# Mutating a minibinder against an SRPBCC family protein

The target is an SRPBCC family protein from Alphaproteobacteria, with the sequence: MIDAVGHVEAAVSADMAWTLLGGFDNLPLWLPKIRKSILEDGGRLRRLALADGVTIIERLLSFDEQKRFYTYAYVSGPDPVEDYVGKVAVETSGPDSCIITWGSFFLPVGLSDLEATERYQGAYTSALRYVKTLLETNARKVPSQDFS

The starting binder has 68 residues: MSDETERTIQRLLIDPEAIARARARRLAPEEGIYYIEDLSPVERRALELNRERFGPDAGDELRFEERR

Predicted structure:
Amino acid sequence: MIDAVGHVEAAVSADMAWTLLGGFDNLPLWLPKIRKSILEDGGRLRRLALADGVTIIERLLSFDEQKRFYTYAYVSGPDPVEDYVGKVAVETSGPDSCIITWGSFFLPVGLSDLEATERYQGAYTSALRYVKTLLETNARKVPSQDFS
Amino acid sequence: MSDETERTIQRLLIDPEAIARARARRLAPEEGIYYIEDLSPVERRALELNRERFGPDAGDELRFEERR
């Protein structure tokens, strides 16, 4: 079983980042390879459609609005993984800064531990760098917020 | 990224109603109760591992219970 984790620091509040990242249905907004997300089973299952027509199914396992994290299972899809648990989290690092983390642990299928670790850590890190750009670019366009 | 996606992100990040709707979509603890017997074998194994790694109380807004 391997662990793969990416993280980034973003110059936005944890609340702003969590508004984007904390929605289980928000994946298409910040992960471009996901074209569509449909919530099922009371919002606890997400059915994801990729641009190539591939479907991924994931189930929410834990959710904490106050601590700003959720975990999920990989139920079905093309990824070479078994016993997969993923986690998305946002933590404050200051009034206008946060650390965003996306990671997982799983048993690789048909990959070495090193290949799986590098592939998934690289994918999470790459996605989070895009998220950082999205948040910071849009924060510069947003007037100072009174509701945080 | 499309212009529509960018506008959706901007609206989500600055509009108080969009923020409130996003939060409301994530939760209601009563709606989050599931019976372990209704999970697939893959999902049950993942739940077991999640509890082992993060503790049985992690993210307890979703509750997985045994049917009685």

The site spans several helices and strands of the target. Binder helix 1 lies against target M16, T19, L29, L134 and L135, and helix 2 reaches target F63 and E65. Helix 3 crosses the strands bearing target R59, L61, T71 and F105, while binder loops meet target R44 and the stretch from R59 to E65.

All structures here are computed, and every effect on binding is inferred from those models rather than measured. Each mutant is made from the working design, the best so far, and compared with it. Mutations always refer to the binder.

## The central loop and helix 3

In the presence of Y34F, predicted binding to the target appears unaffected. Tyrosine and phenylalanine both pack against target R44 from this loop position, so the hydroxyl seems to add little. The starting sequence remains the working design.

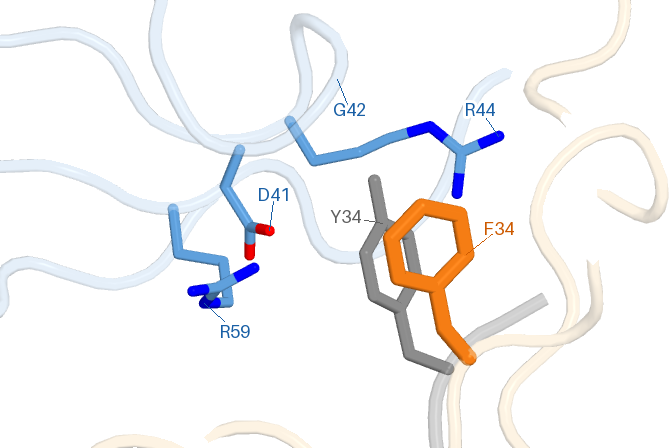
Y34F near target D41, G42, R44 and R59, with the old side chain gray, the new one orange and the target's residues blue. The close-ups each come from a single predicted structure, whose polar contacts are dashed; only those that persist from model to model count as bonds in the text.

The A46V/L47Q variant is predicted to bind the target worse. In helix 3, A46 rests on target A73, whereas valine meets target L61 instead. Glutamine keeps the contact of L47 with target L61 and adds a hydrogen bond to its backbone, but binder E43 loses target V75. Either extra bulk at 46 or polarity at 47 could be responsible, and both mutations are dropped.

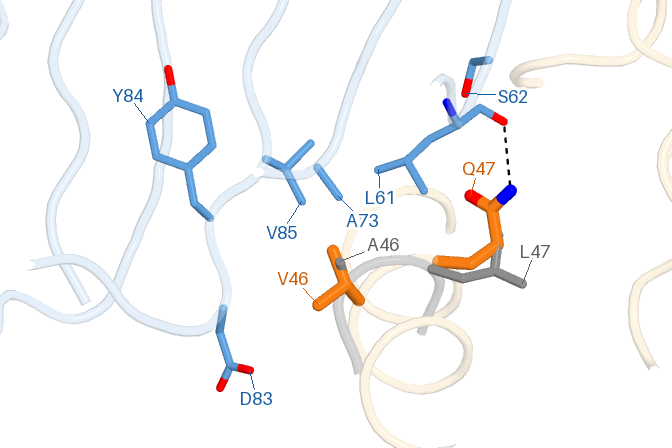
A46V and L47Q beside target L61, S62, A73 and V85.

Evaluated next, E43M is expected to bind far more weakly than the working design. E43, in helix 3, packs against target R59 and V75 and forms a salt bridge with R59. Methionine touches target R59 and L61 but cannot pair with a charge, and binder L39 also loses its contact with R59. The missing salt bridge is the likeliest cause, and glutamate stays.

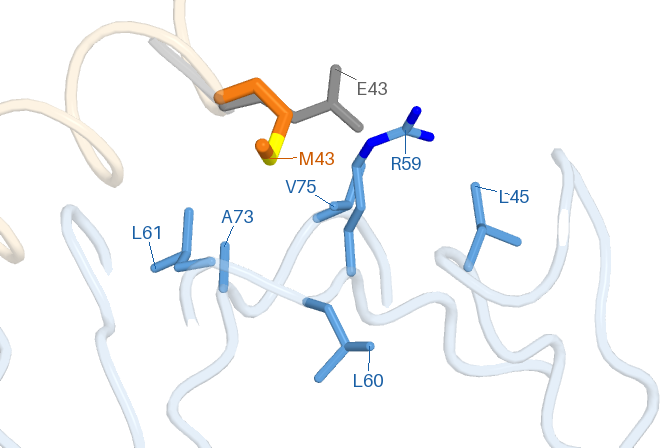
E43M among target R59, L61, A73 and V75.

## Helix 2 and the surrounding contacts

Bearing R26L, the binder has essentially unchanged predicted strength. R26, in helix 2, lies against target G22 and F63 and pairs with target E65, while leucine finds no lasting partner. New contacts from binder I9 and Q10 to target N138 may compensate, or the arginine may contribute little. The mutation is not kept.

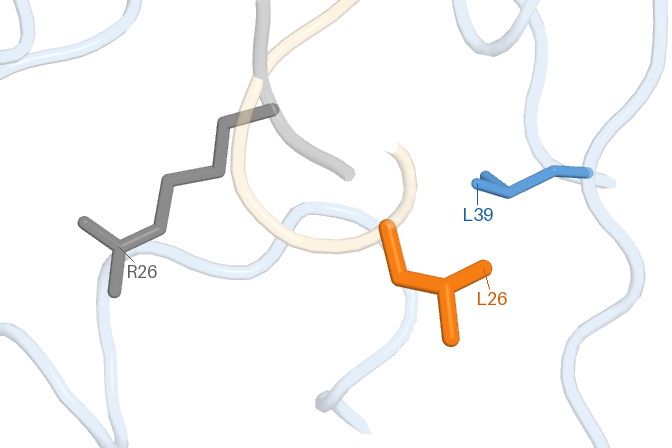
R26L near target L39, with the old binder superposed on the new pose.

The predicted affinity of I19M is unaltered. This helix 2 isoleucine only grazes target T19 and F147. Methionine settles against T19, but binder L12 loses target T19 and L20, suggesting an exchange of contacts with no net gain. Isoleucine stays.

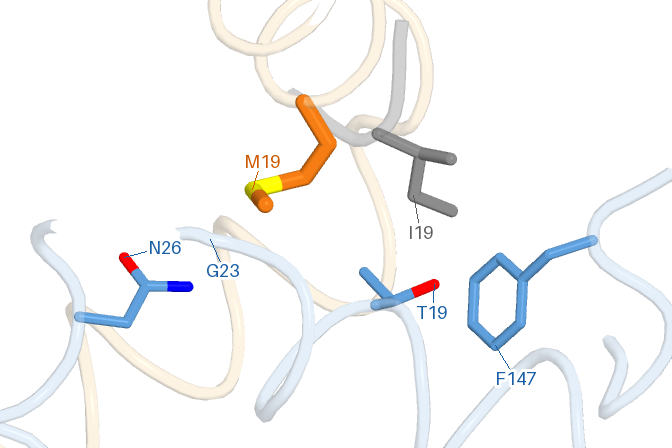
I19M near target T19, G23, N26 and F147.

If R26L and A58H are tested together, they should come out level with the working design. Position 26 again loses its salt bridge, this time making a backbone hydrogen bond to target R44. Loop residue A58 scarcely reaches target S62 and F69, whereas histidine packs against F69. The added contact brings no evident benefit, and neither mutation is retained.

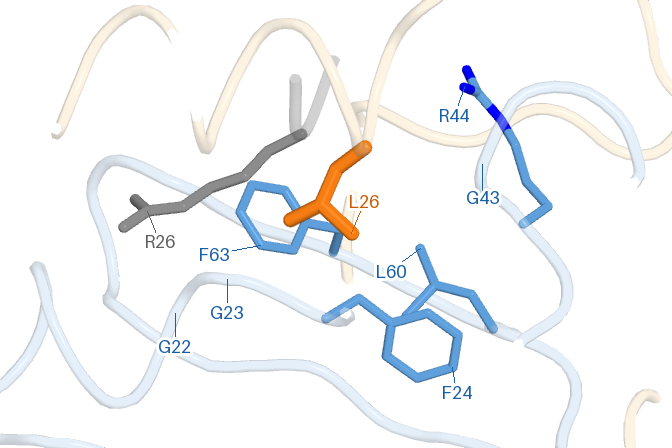
R26L near target G22, G43, R44 and F63.

In the presence of E43L, predicted binding appears greatly diminished. The mutant cannot be placed reliably on the target, so its contacts are unknown. Leucine, like methionine, cannot pair with target R59, which supports the inference that charge matters here. It is rejected.

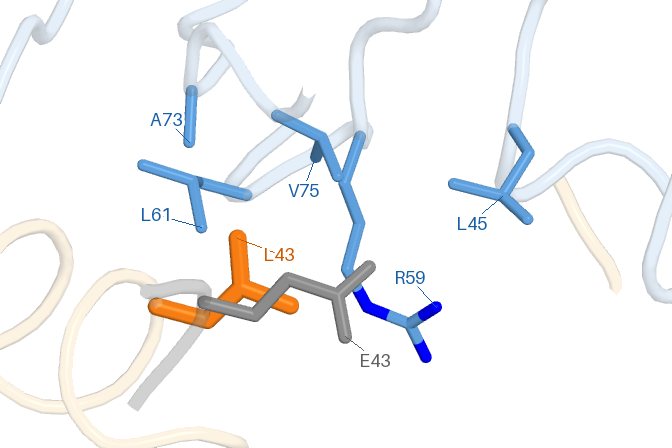
E43L near target L45, R59, L61, A73 and V75.

The R23V variant is predicted to bind about as well as the working design. R23, in helix 2, gives up a salt bridge with target E65, and valine packs against target F63. Either of the two arginines facing E65 thus seems dispensable while the other is present. The working design is unchanged.

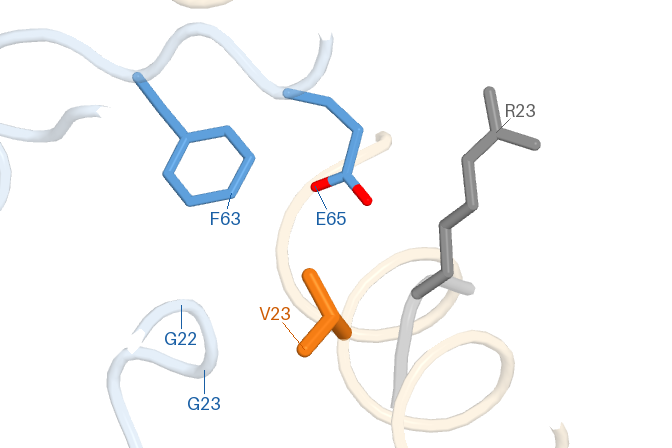
R23V beside target G22, G23, F63 and E65.

## Helix 3 and peripheral positions

Evaluated as a pair, L27W and E43F are expected to bind far more weakly than the working design. L27, in helix 2, has no stable target contact beforehand, and the mutant yields no dependable model of the complex. Losing the E43 salt bridge with target R59 could suffice, though the tryptophan's share is unknown. Both are discarded.

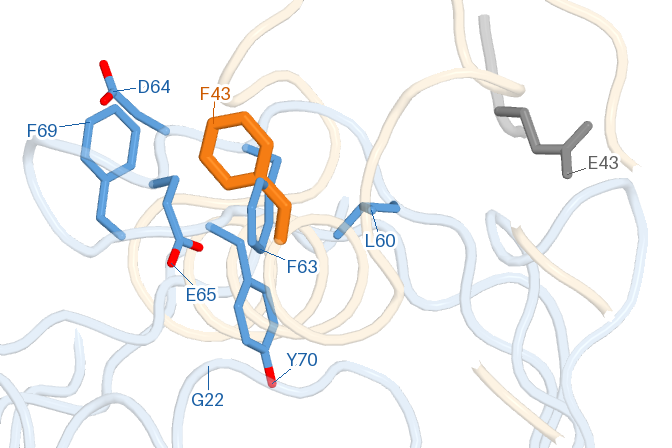
The mutant carrying E43F, superposed on the earlier design's pose, with target L60, F63, E65 and F69 among the residues drawn.

Bearing R53W, the binder is predicted to hold the target much less strongly. R53, in helix 3, combines a salt bridge to target D3 with packing against target F105. Tryptophan keeps only the packing, and binder F54 loses F105 while N50 loses target V85. The ring probably disturbs its neighbours as well as removing the charge, so arginine stays.

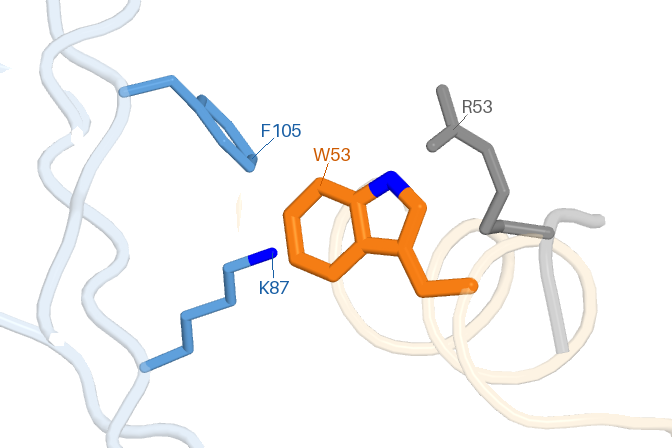
R53W beside target K87 and F105, with the old binder superposed on the new pose.

Predicted affinity is unaltered for L39Q. This loop leucine packs against target R59, and glutamine hydrogen bonds to the same residue. Arginine offers both a hydrocarbon stem and a polar tip, which may explain why either partner serves. Leucine is retained.

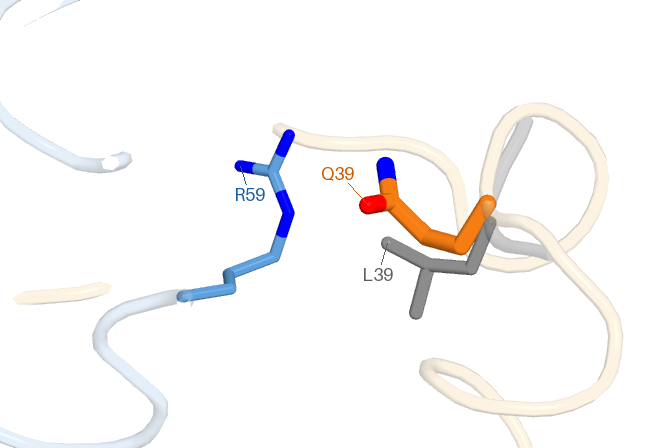
L39Q beside target R59.

If E6Y is tested, it should tie with the working design. E6, in helix 1, forms a salt bridge with target K141, whereas tyrosine only brushes target N138. Salt bridges exposed to water are often worth little, and this may be one. The mutation is set aside.

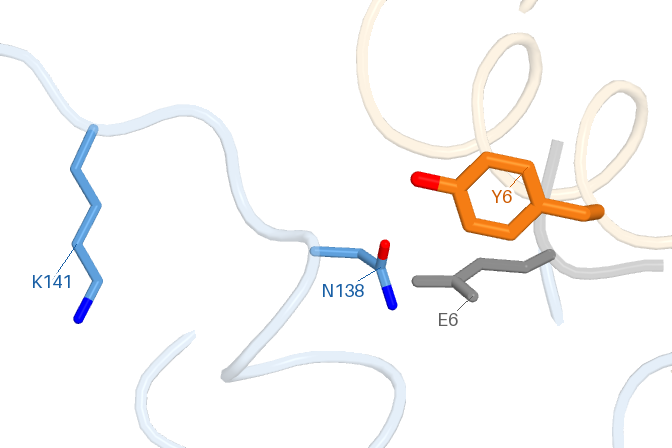
E6Y near target N138 and K141.

## Helix 2, the loops and the target strands

In the presence of A28R, predicted binding appears enhanced. Neither alanine nor arginine makes a persistent target contact from this helix 2 position, although binder Y34 gains one with target D41. The contacts do not clearly explain the improvement, which may be indirect. A28R joins the working design.

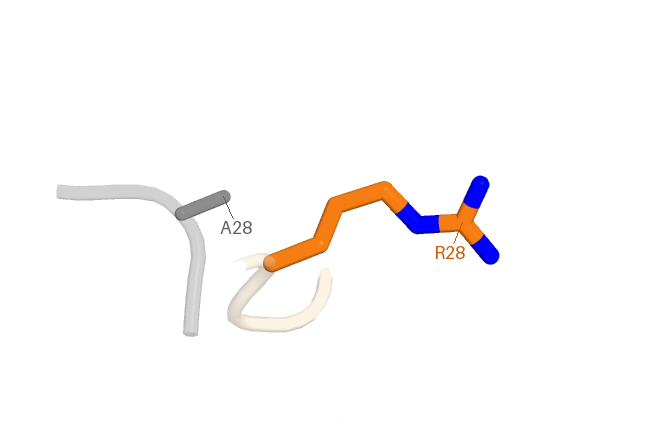
A28R, with no target residue close enough to be drawn.

The E31L/A58W variant is predicted to bind far worse. Beforehand, E31 in helix 2 and A58 in the loop make only glancing contact with target G42 and S62, respectively. The mutant has no trustworthy pose. Tryptophan may be too large where histidine was tolerated, but the two mutations cannot be separated, and both are dropped.

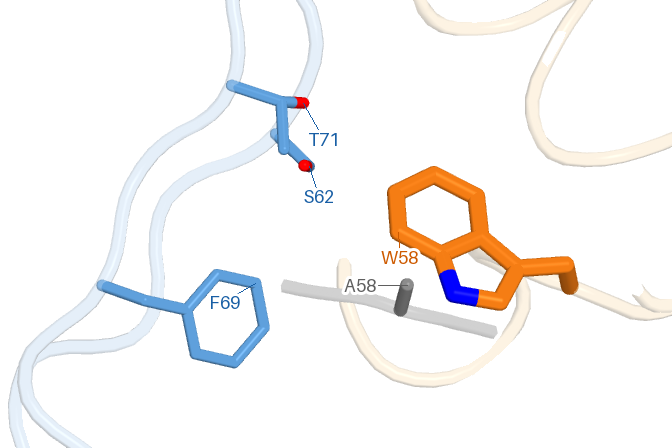
A58W near target S62, F69 and T71, with the mutant superposed on the earlier design's pose.

Evaluated together, E30Y and E43F are expected to bind far more weakly than the working design. E30, in helix 2, rests on target G42, and E43 pairs with target R59, but the mutant cannot be positioned with confidence. Every replacement of E43 has fared badly, so little can be concluded about tyrosine at 30. Neither is kept.

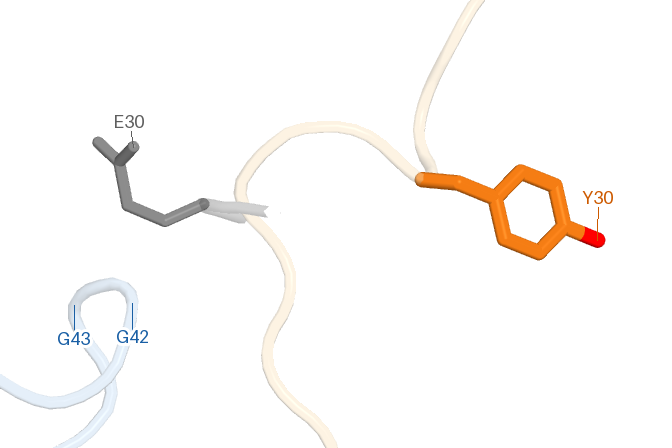
E30Y near target G42 and G43, with the mutant superposed on the earlier design's pose.

Bearing E30L and N50L, the binder is predicted to hold the target much more strongly. Position 30 exchanges target G42 for the ring of target F63. In helix 3, N50 packs against target L61 and V85 and hydrogen bonds to T71, whereas leucine packs against L61 and T71. A nonpolar side chain plausibly suits this largely hydrophobic patch better than an amide.

Other contacts shift too. Binder P29 meets target G43 and L60, and the G32 backbone hydrogen bonds to target R44, while binder L47 and F54 lose contacts on the strands. This mutant alone cannot apportion the gain, and both mutations enter the working design.

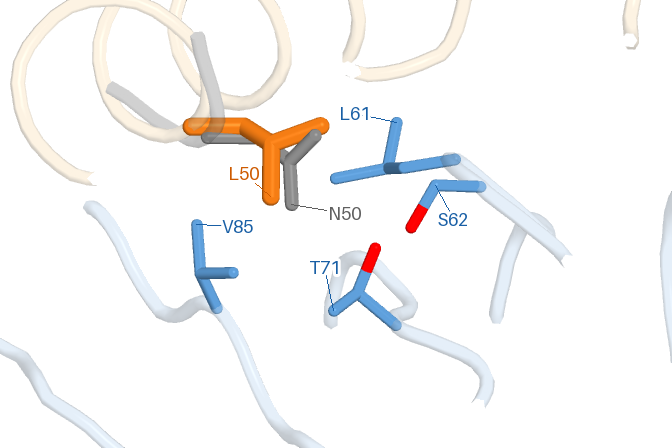
N50L among target L61, S62, T71 and V85.

The predicted affinity of L30G is unaltered. Glycine gives up the packing against target F63 and only skims target R44, so the leucine side chain at 30 seems unnecessary. The preceding gain may therefore come from N50L, from removing the glutamate at 30, or from both. L30 stays.

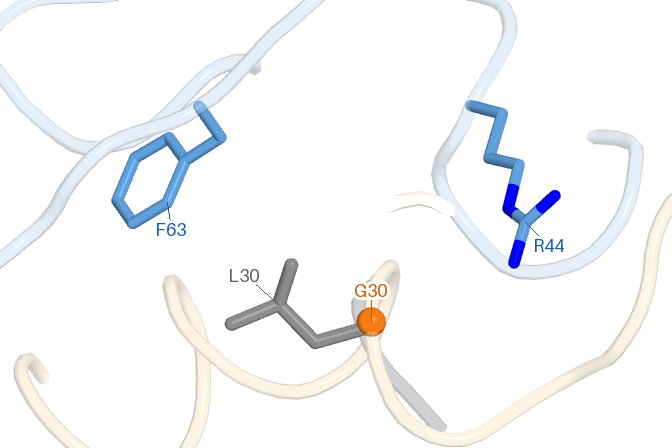
L30G near target R44 and F63.

If G32W is tested, it should fall far behind the working design. Tryptophan packs against target G42, but the loop's backbone hydrogen bond to target R44 disappears. Binder R26, L27 and P29 also lose target F63, E65 and G43, respectively. Glycine probably permits a close approach or backbone shape that tryptophan cannot, and it is retained.

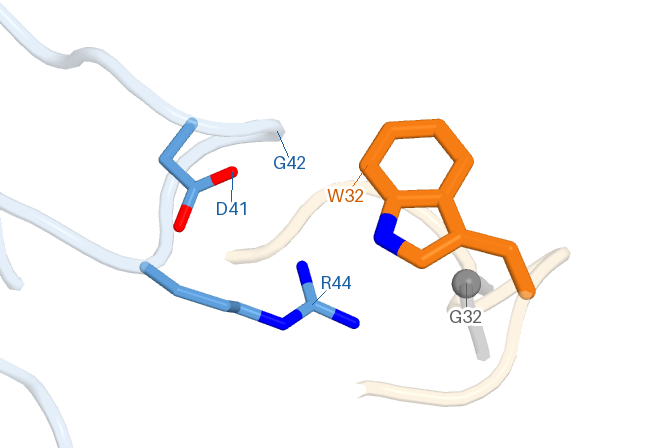
G32W near target D41, G42 and R44.

## What the target favors

The best design carries A28R, E30L and N50L, and is predicted to bind far better than the starting binder, with a confidently modelled interface. Its sequence is: MSDETERTIQRLLIDPEAIARARARRLRPLEGIYYIEDLSPVERRALELLRERFGPDAGDELRFEERR

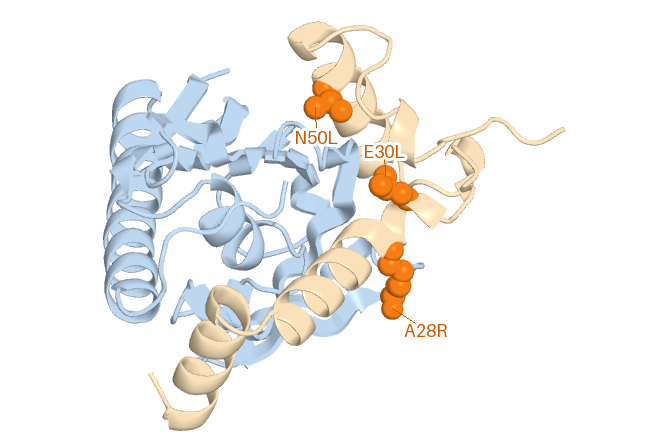
The final complex, with the target pale blue, the binder pale orange and the side chains that differ from the start as orange spheres.

The predictions favor a helix 3 that pairs with target charges on either side of a hydrophobic patch: glutamate at 43 for target R59, arginine at 53 for target D3, and leucine at 50 against target L61 and T71, though N50L was never tried alone. They also favor glycine at 32, whose backbone meets target R44, and arginine at 28, for reasons that remain unclear. Binder I9 and L13 cover the target helices and L62 lies against the strands, but these residues were not varied.

Positions 6, 19, 23, 26, 30, 34 and 39 tolerate at least one substitution with little predicted effect. The changes to avoid are hydrophobic replacements of E43, tryptophan at 32 or 53, and the pairs A46V/L47Q and E31L/A58W.